# Tuning a minibinder against a gammaproteobacterial nucleotidyltransferase

The starting design is a 75-residue minibinder, modelled against a largely helical face of its target, a nucleotidyltransferase from Gammaproteobacteria.

Starting design: MTKEEKQIIYDFLKDSLQVKFAKGPSIFKEDKDNKKYFLPSFSKEYLKEVLKDQPEEVKKEILELFDKAEKILNQ

Target: MNRDIRWKQRFDNYKKSVSYLQAEAEKYADTDIDVIKKGIIQSFEITHELAWKLMQDILKWEGEVDIYGSKTASRLAFNRGLITQGEVWLEMIKSRNITVHTDDETILTEEFNKIIKAYLPLFIEFEQRVETLCQTLD

Co-folded model of the target and the binder:
């Protein structure tokens, strides 16, 4: 069965975003420089947006309806086995809201460290899961 | 800012800008109304926003590093 798989293009963009965030983490994880932390937080926000929209596309392709927003997409993705650690994925949503509403250096550093140590590994894990899915469909 | 700090910031800005000048399709066409999706590049406008609460002297130095990085990558 050959189906047109629109989400593969979004997956290509997701892979590029994760690769870039990973390179930033490898080079700048211990930075004290606020403009760099804020730049990497921006890269996280972009990567998370691509991640949950990729979840949404895959779930819709599999027949789900009414997937509105990142919270619903993340919960369904966890229930369908697209991701693990659903609670940490939901924590990412909180992190995005916190960094939008504050310039407090201590809070931004805490969120930066979560990105490097907890969130980035989960983005890589989701990438590997979707890569496996692409290979089984082709 | 120290010379070491300037070099670190310059390298970061240059890394961030490299995707902007790499040839290839736009990766953010799904939401063309959301300009924040230009991965993984600081726009100059975004950098100014990030720096808005910094002393004018520091802001000026960092924006000069951005311009230097952009010029070198555009050669």
């Amino acid at each position: 069965m050959n189906r047109d798989i629109r989400w593969k293009q979004r997956f290509d963009n997701y892979k590029k975003s994760v690769s870039y965030l990973q390179a930033e983490a490898e080079k700048y994880a211990d930075t004290d420089i606020d403009v760099i932390k804020k730049g990497i937080i921006q890269s996280f926000e972009i990567t998370h947006e691509l991640a949950w929209k990729l979840m949404q596309d895959i779930l819709k392709w599999e027949g789900e309806v009414d997937i509105y927003g990142s919270k619903t997409a993340s919960r369904l993705a966890f229930n369908r086995g697209l991701i693990t650690q659903g609670e940490v994925w939901l924590e990412m949503i909180k992190s995005r809201n916190i960094t939008v509403h504050t310039d407090d250096e201590t809070i931004l550093t805490e969120e930066f460290n979560k990105i490097i140590k907890a969130y980035l590994p989960l983005f890589i894990e989701f990438e590997q899961r979707v890569e496996t899915l692409c290979q089984t469909l082709d | 800012m120290t010379k070491e700090e300037k070099q670190i910031i310059y390298d970061f800005l240059k890394d961030s800008l490299q995707v902007k000048f790499a040839k290839g399709p736009s990766i953010f066409k799904e939401d063309k109304d959301n300009k924040k999706y230009f991965l993984p590049s600081f726009s100059k406008e975004y950098l100014k926003e990030v720096l808005k609460d910094q002393p004018e002297e520091v802001k000026k130095e960092i924006l000069e590093l951005f311009d230097k990085a952009e010029k070198i990558l555009n050669q």

The binder's first helix supplies much of the interface. Its Ile8, Ile9 and Phe12 cover a patch formed by the target's Tyr28, Ile33, Val35, Ile36 and Gly39, and its Asp15 pairs with target Lys27. Further along, binder Ile27 rests on target Asn13, and Asp31, in the binder's next loop, pairs with target Lys53.

All structures and outcomes here are computed rather than measured. Each mutant is compared with the parent sequence, meaning the best design so far, and mutations are always in the binder.

## 1. Position 24

How does phenylalanine in place of Gly24 affect binding?

Predicted binding is severely impaired. Gly24, in the first helix, has no steady target contact, and the mutant cannot be placed reliably on the target. A bulky ring may not fit here, though no contact confirms this. The parent sequence stays.

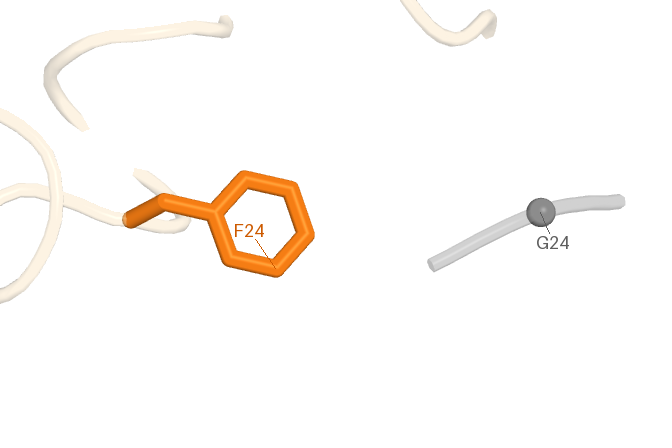
Phenylalanine (orange) in place of Gly24 (gray), overlaid on the parent's pose, with no target residue (blue in other close-ups) near enough to draw. Dashes in these pictures mark polar contacts in a single prediction; a bond that most other predictions lack is treated as absent in the text.

## 2. Positions 30, 31, 39 and 50

What happens to complex formation with lysine in place of Glu30, glutamate in place of Asp31, alanine in place of Leu39 and isoleucine in place of Val50?

It is predicted to be about the same. Positions 27 and 30 leave target Asn13, the salt bridge to target Lys53 disappears, and Ala39 only grazes target Ile46. Ile50, in the third helix, still meets target Val35 and Lys38 and adds a backbone hydrogen bond to the latter, perhaps offsetting the losses. None of these mutations is kept.

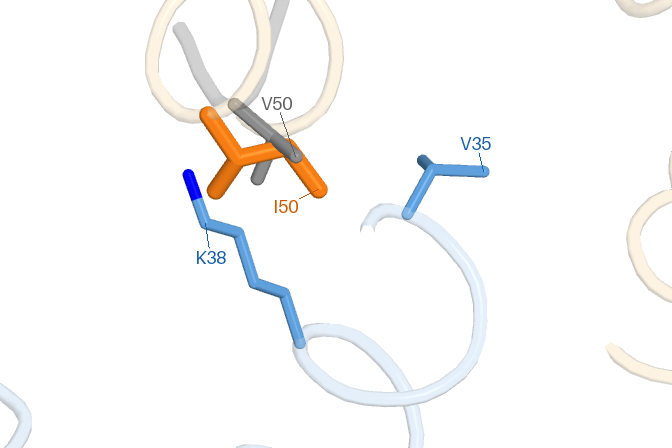
Isoleucine in place of Val50, with target Val35 and Lys38.

## 3. Positions 8, 20, 30 and 34

Should glutamate in place of Ile8, phenylalanine in place of Lys20, aspartate in place of Glu30 and leucine in place of Asn34 be avoided?

No, together they boost predicted binding. Glu8 keeps the contact with target Ile33, extends to target Tyr28 and Ile36, and hydrogen-bonds to target Thr31. Asp30 hydrogen-bonds to target Gln9 and Asn13, where glutamate only brushed the latter. Leu34, in the second helix, brings a previously unengaged position against target Ile46, Glu49 and Leu50, a partly nonpolar surface suited to leucine. Position 20 has no steady contact either way.

The pose also shifts, and no single mutation can take the credit. This mutant becomes the parent sequence.

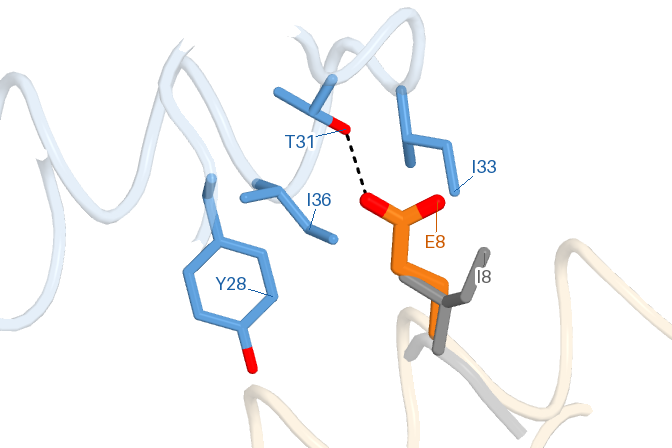
Glutamate in place of Ile8, with target Tyr28, Thr31, Ile33 and Ile36.

## 4. Position 31

What does phenylalanine in place of Asp31 do to binding?

Predicted binding is essentially unchanged. This loop position trades salt bridges with target Arg10 and Lys53 for packing against target Glu49 and Leu50, while binder Tyr37 loses its hydrogen bond to target Arg96. The ring's packing may repay the lost polar contacts. Asp31 stays.

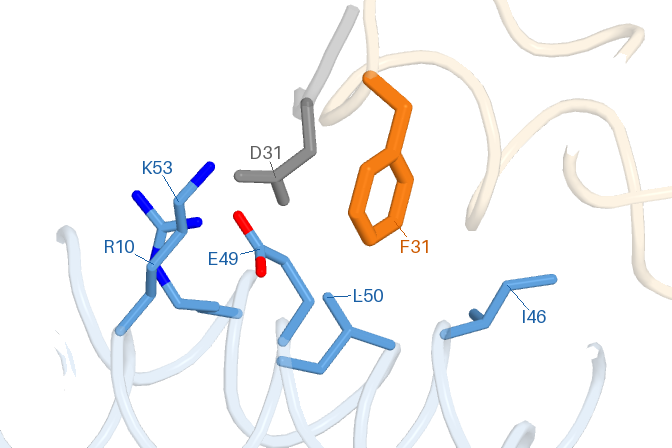
Phenylalanine in place of Asp31, with target Arg10, Glu49, Leu50 and Lys53.

## 5. Positions 12, 19, 23 and 30

How does the complex fare with isoleucine in place of Phe12, leucine in place of Val19, arginine in place of Lys23 and alanine in place of Asp30?

Its formation is predicted to be strongly disfavoured, and no reliable pose emerges. In the parent sequence, Phe12 covers target Tyr28, Ile36, Gly39 and Ile40, Val19 meets target Tyr20, Lys23 holds target Lys16, and Asp30 bonds to target Gln9 and Asn13. Losing the broad ring or the carboxylate could be costly, but the causes cannot be separated. The mutant is dropped.

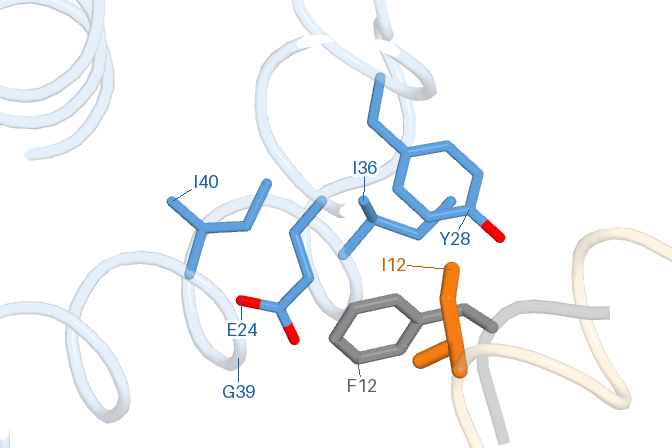
Isoleucine in place of Phe12, with target Tyr28, Ile36, Gly39 and Ile40.

## 6. Position 46

Should lysine in place of Tyr46 be avoided?

Yes, predicted binding drops. Tyr46, in the third helix, leans on target Val35, whereas lysine finds no lasting partner. Elsewhere, binder Leu34 leaves target Ile46 and binder Tyr37 engages target Glu49. A ring probably suits the nonpolar valine better than a flexible, charged chain does. Tyr46 stays.

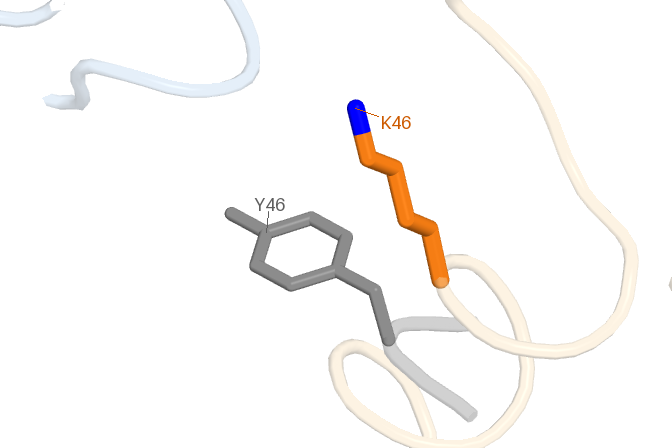
Lysine in place of Tyr46, with the parent overlaid on the mutant's pose and no target residue near enough to draw.

## 7. Position 19

How does binding respond to glycine in place of Val19?

Predicted binding improves. Valine sits against target Tyr20, which glycine hardly reaches. That tyrosine now gains packing from binder Lys23 and a backbone hydrogen bond with binder Asp15, while losing its bond to binder Ser16. Glycine usually destabilises a helix, but here the extra room may let neighbouring residues settle around the ring. Gly19 joins the parent sequence.

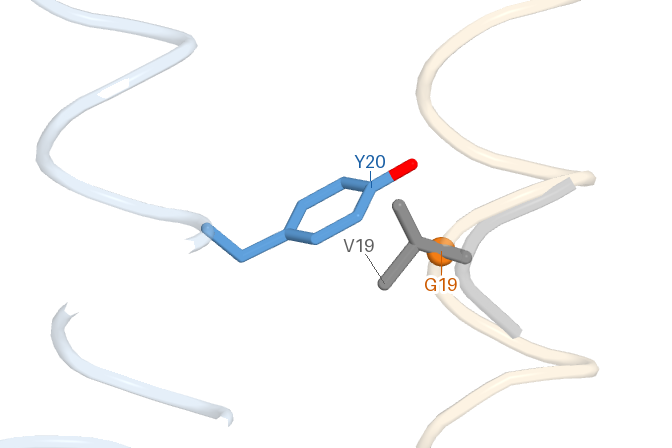
Glycine in place of Val19, with target Tyr20.

## 8. Position 30

What does glutamate in place of Asp30 mean for complex formation?

Complex formation is predicted to be disfavoured. The longer side chain gives up the hydrogen bond to target Asn13, instead pairing with target Arg6 and lying against target Gln9. The charge is the same, so reach appears to matter, and a new salt bridge does not guarantee a gain. Asp30 stays.

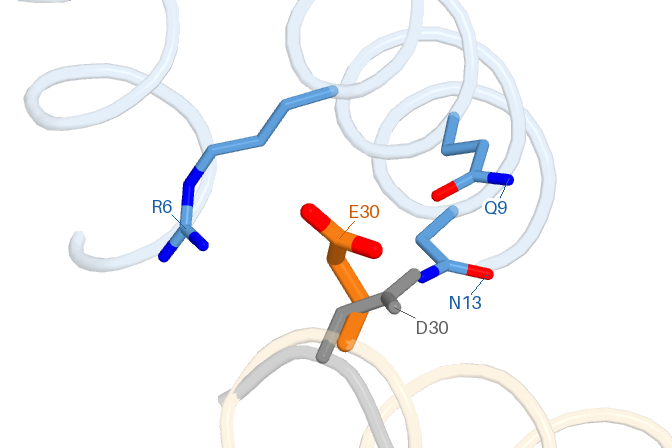
Glutamate in place of Asp30, with target Arg6, Gln9 and Asn13.

## 9. Positions 8 and 31

Should aspartate in place of Glu8, together with glutamine in place of Asp31, be avoided?

Not necessarily; the pair is predicted to be neutral. The shorter Asp8 loses the bond to target Thr31 and only skims target Tyr28, Ile33 and Ile36. Gln31 exchanges the salt bridges for a hydrogen bond to target Arg10 and contact with target Leu50. New backbone hydrogen bonds from binder Tyr37 and Phe38 to target Gln42 may help compensate. The parent sequence is retained.

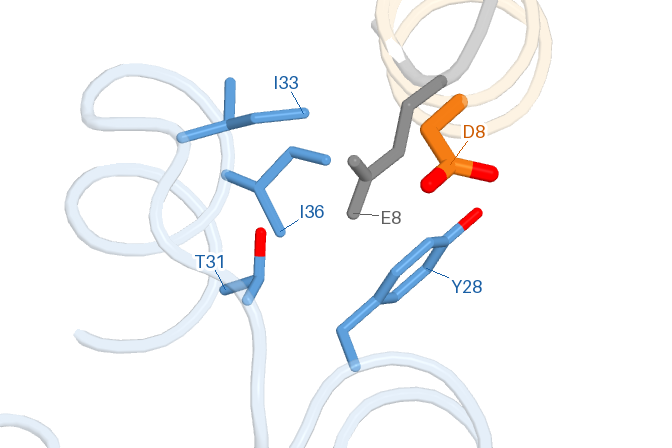
Aspartate in place of Glu8, with target Tyr28, Thr31, Ile33 and Ile36.

## 10. Position 27

What is the effect on binding of valine in place of Ile27?

Predicted binding is severely impaired. Isoleucine spans target Asn13 and Leu50, while valine, one carbon smaller, reaches only the asparagine. Binder Asp15 also loses its backbone hydrogen bond to target Tyr20. The hydrophobic fit against target Leu50 may help seat the whole first helix. Ile27 stays.

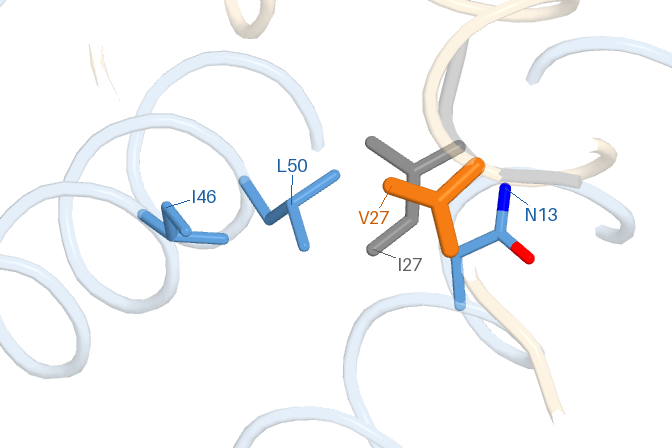
Valine in place of Ile27, with target Asn13, Ile46 and Leu50.

## 11. Positions 30 and 31

How does complex formation respond to glutamate in place of Asp30 and serine in place of Asp31?

It is predicted to be disfavoured. Glu30 keeps a hydrogen bond to target Asn13 this time, but Ser31 offers only a hydrogen bond to target Lys53 instead of the salt bridges. Glu30 is unfavourable alone, so serine's share is unclear. Neither mutation is kept.

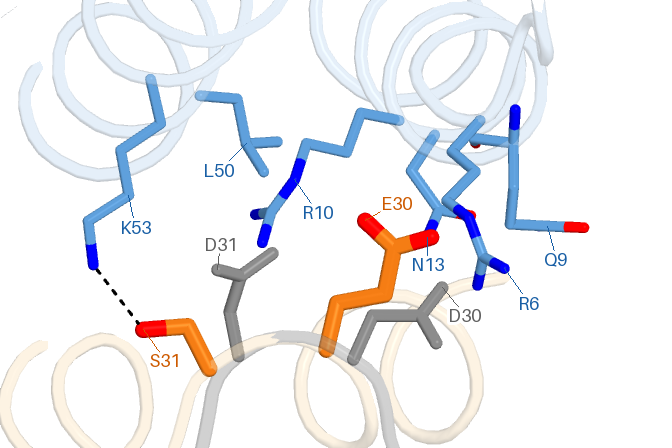
Glutamate and serine in place of Asp30 and Asp31, with target Arg10, Asn13 and Lys53.

## 12. Positions 8 and 27

Should asparagine in place of Glu8, together with glutamate in place of Ile27, be avoided?

Yes, predicted binding drops sharply. Asn8 loses the bond to target Thr31 and most of the nearby packing. Glu27 leaves target Leu50 and scarcely meets target Asn13. Similar loosening at position 8 is tolerated in mutant 9, so a charge at the hydrophobic position 27 is the likelier cause, though it is not isolated. The mutant is dropped.

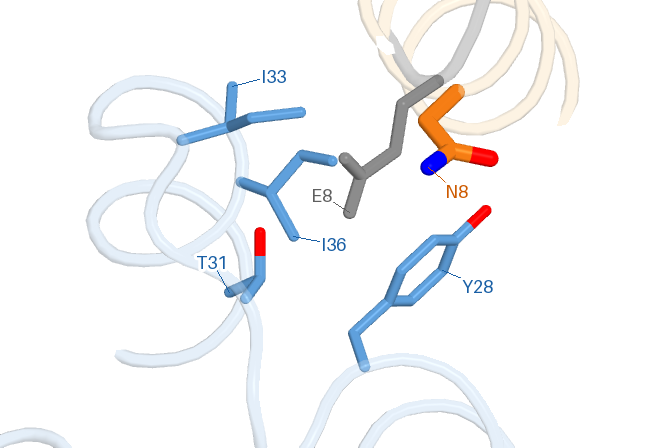
Asparagine in place of Glu8, with target Tyr28, Thr31, Ile33 and Ile36.

## 13. Positions 26 and 34

How do threonine in place of Ser26 and histidine in place of Leu34 affect binding?

Predicted binding is impaired. Ser26 hydrogen-bonds to target Gln9 and Asn13, and the branched threonine loses those bonds despite keeping a hydroxyl. The more polar His34 gives up leucine's packing against target Glu49 and Leu50. Either loss could account for the result, and the parent sequence stays.

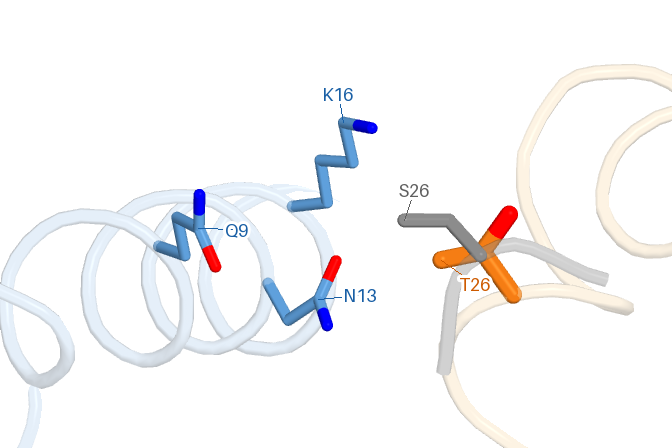
Threonine in place of Ser26, with target Gln9, Asn13 and Lys16.

## 14. Positions 5, 11, 27 and 33

What happens to the complex with valine in place of Glu5, serine in place of Asp11, leucine in place of Ile27 and glutamate in place of Asp33?

Its formation is predicted to be strongly disfavoured, and the contacts do not explain why. Val5 still meets target Ile33, Leu27 still spans target Asn13 and Leu50, and Glu33 still pairs with target Lys53 near the like-charged target Glu49. Ser11 even adds a hydrogen bond to target Lys27. Position 27 may need isoleucine's exact shape, but the other mutations could also be responsible. None is kept.

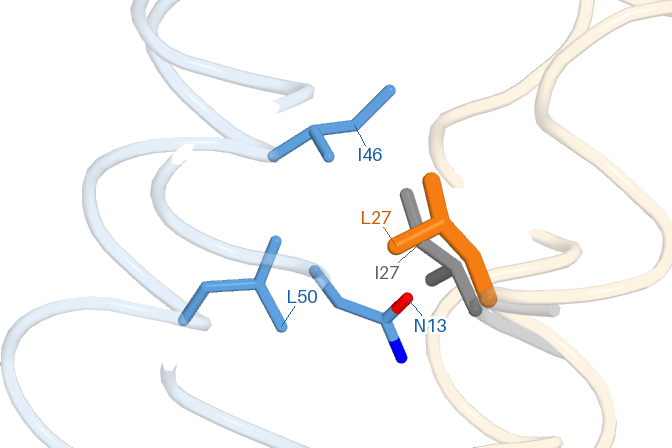
Leucine in place of Ile27, with target Asn13, Ile46 and Leu50.

## 15. Positions 8 and 30

Should isoleucine in place of Glu8, together with glutamate in place of Asp30, be avoided?

Yes, restoring these starting residues lowers predicted binding. Ile8 retains target Ile33 but loses target Tyr28, Thr31 and Ile36, while Glu30 only brushes target Gln9 and Asn13. Binder Phe12 and Asp15 also lose backbone hydrogen bonds. Since Glu30 alone is unfavourable, the cost of Ile8 remains uncertain. The parent sequence stays.

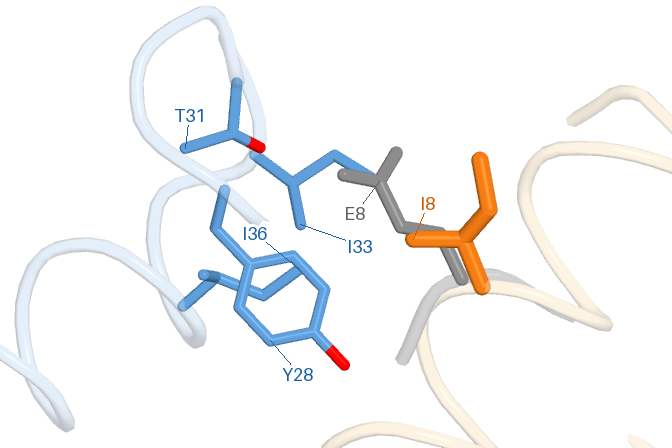
Isoleucine in place of Glu8, with target Tyr28, Thr31, Ile33 and Ile36.

## 16. Positions 32 and 58

What do proline in place of Lys32 and glutamate in place of Val58 do to binding?

Predicted binding improves. Neither position has a steady target contact before or after, so the interface offers no explanation. Proline might steady the start of the second helix, and Glu58, in the fourth, might act through the binder's fold. Both are carried forward.

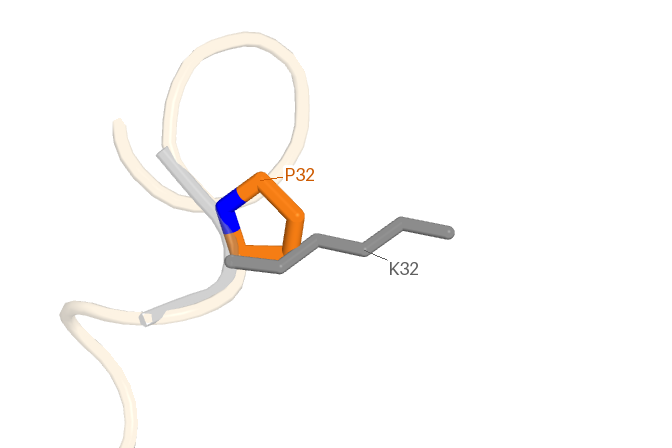
Proline in place of Lys32, with no target residue near enough to draw.

## The resulting design

Mutant 16 is the best overall, with far better predicted binding than the start and a confidently modelled interface. It carries Glu8, Phe20, Asp30 and Leu34 from mutant 3, Gly19 from mutant 7, and its own Pro32 and Glu58.

Final sequence: MTKEEKQEIYDFLKDSLQGFFAKGPSIFKDDPDLKKYFLPSFSKEYLKEVLKDQPEEEKKEILELFDKAEKILNQ

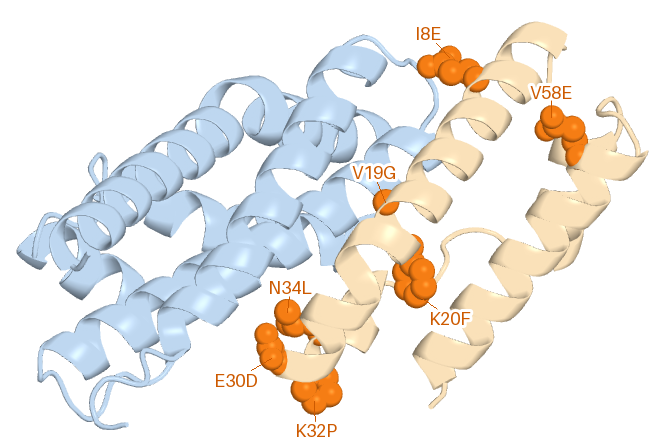
The final complex, with the target pale blue, the binder pale orange and side chains that differ from the start as orange spheres.

## What this target wants from a binder

The predictions favour a long helix with closely fitted side chains. Isoleucine is preferred at binder position 27, against target Asn13 and Leu50: valine alone fares far worse, as do combinations containing leucine or glutamate. Short polar residues, binder Ser26 and Asp30, suit target Gln9 and Asn13, and glycine does better than valine at binder position 19, opposite target Tyr20.

The target's patch from Tyr28 to Ile40 is served by the binder's aromatic Phe12 and Tyr46 and by Glu8, though only Tyr46 is tested alone. Binder Leu34 supplies nonpolar packing at target Leu50. Binder Asp31 and Asp33 pair with target Lys53, although position 31 also accepts phenylalanine. Away from the interface, binder Pro32 and Glu58 are favoured as a pair.

In the binder, the predictions argue against replacing Ile27 and against phenylalanine at 24, glutamate at 30 and lysine at 46. Changes to Phe12, Ser26 or Leu34 also deserve caution, though that evidence comes only from combined mutations.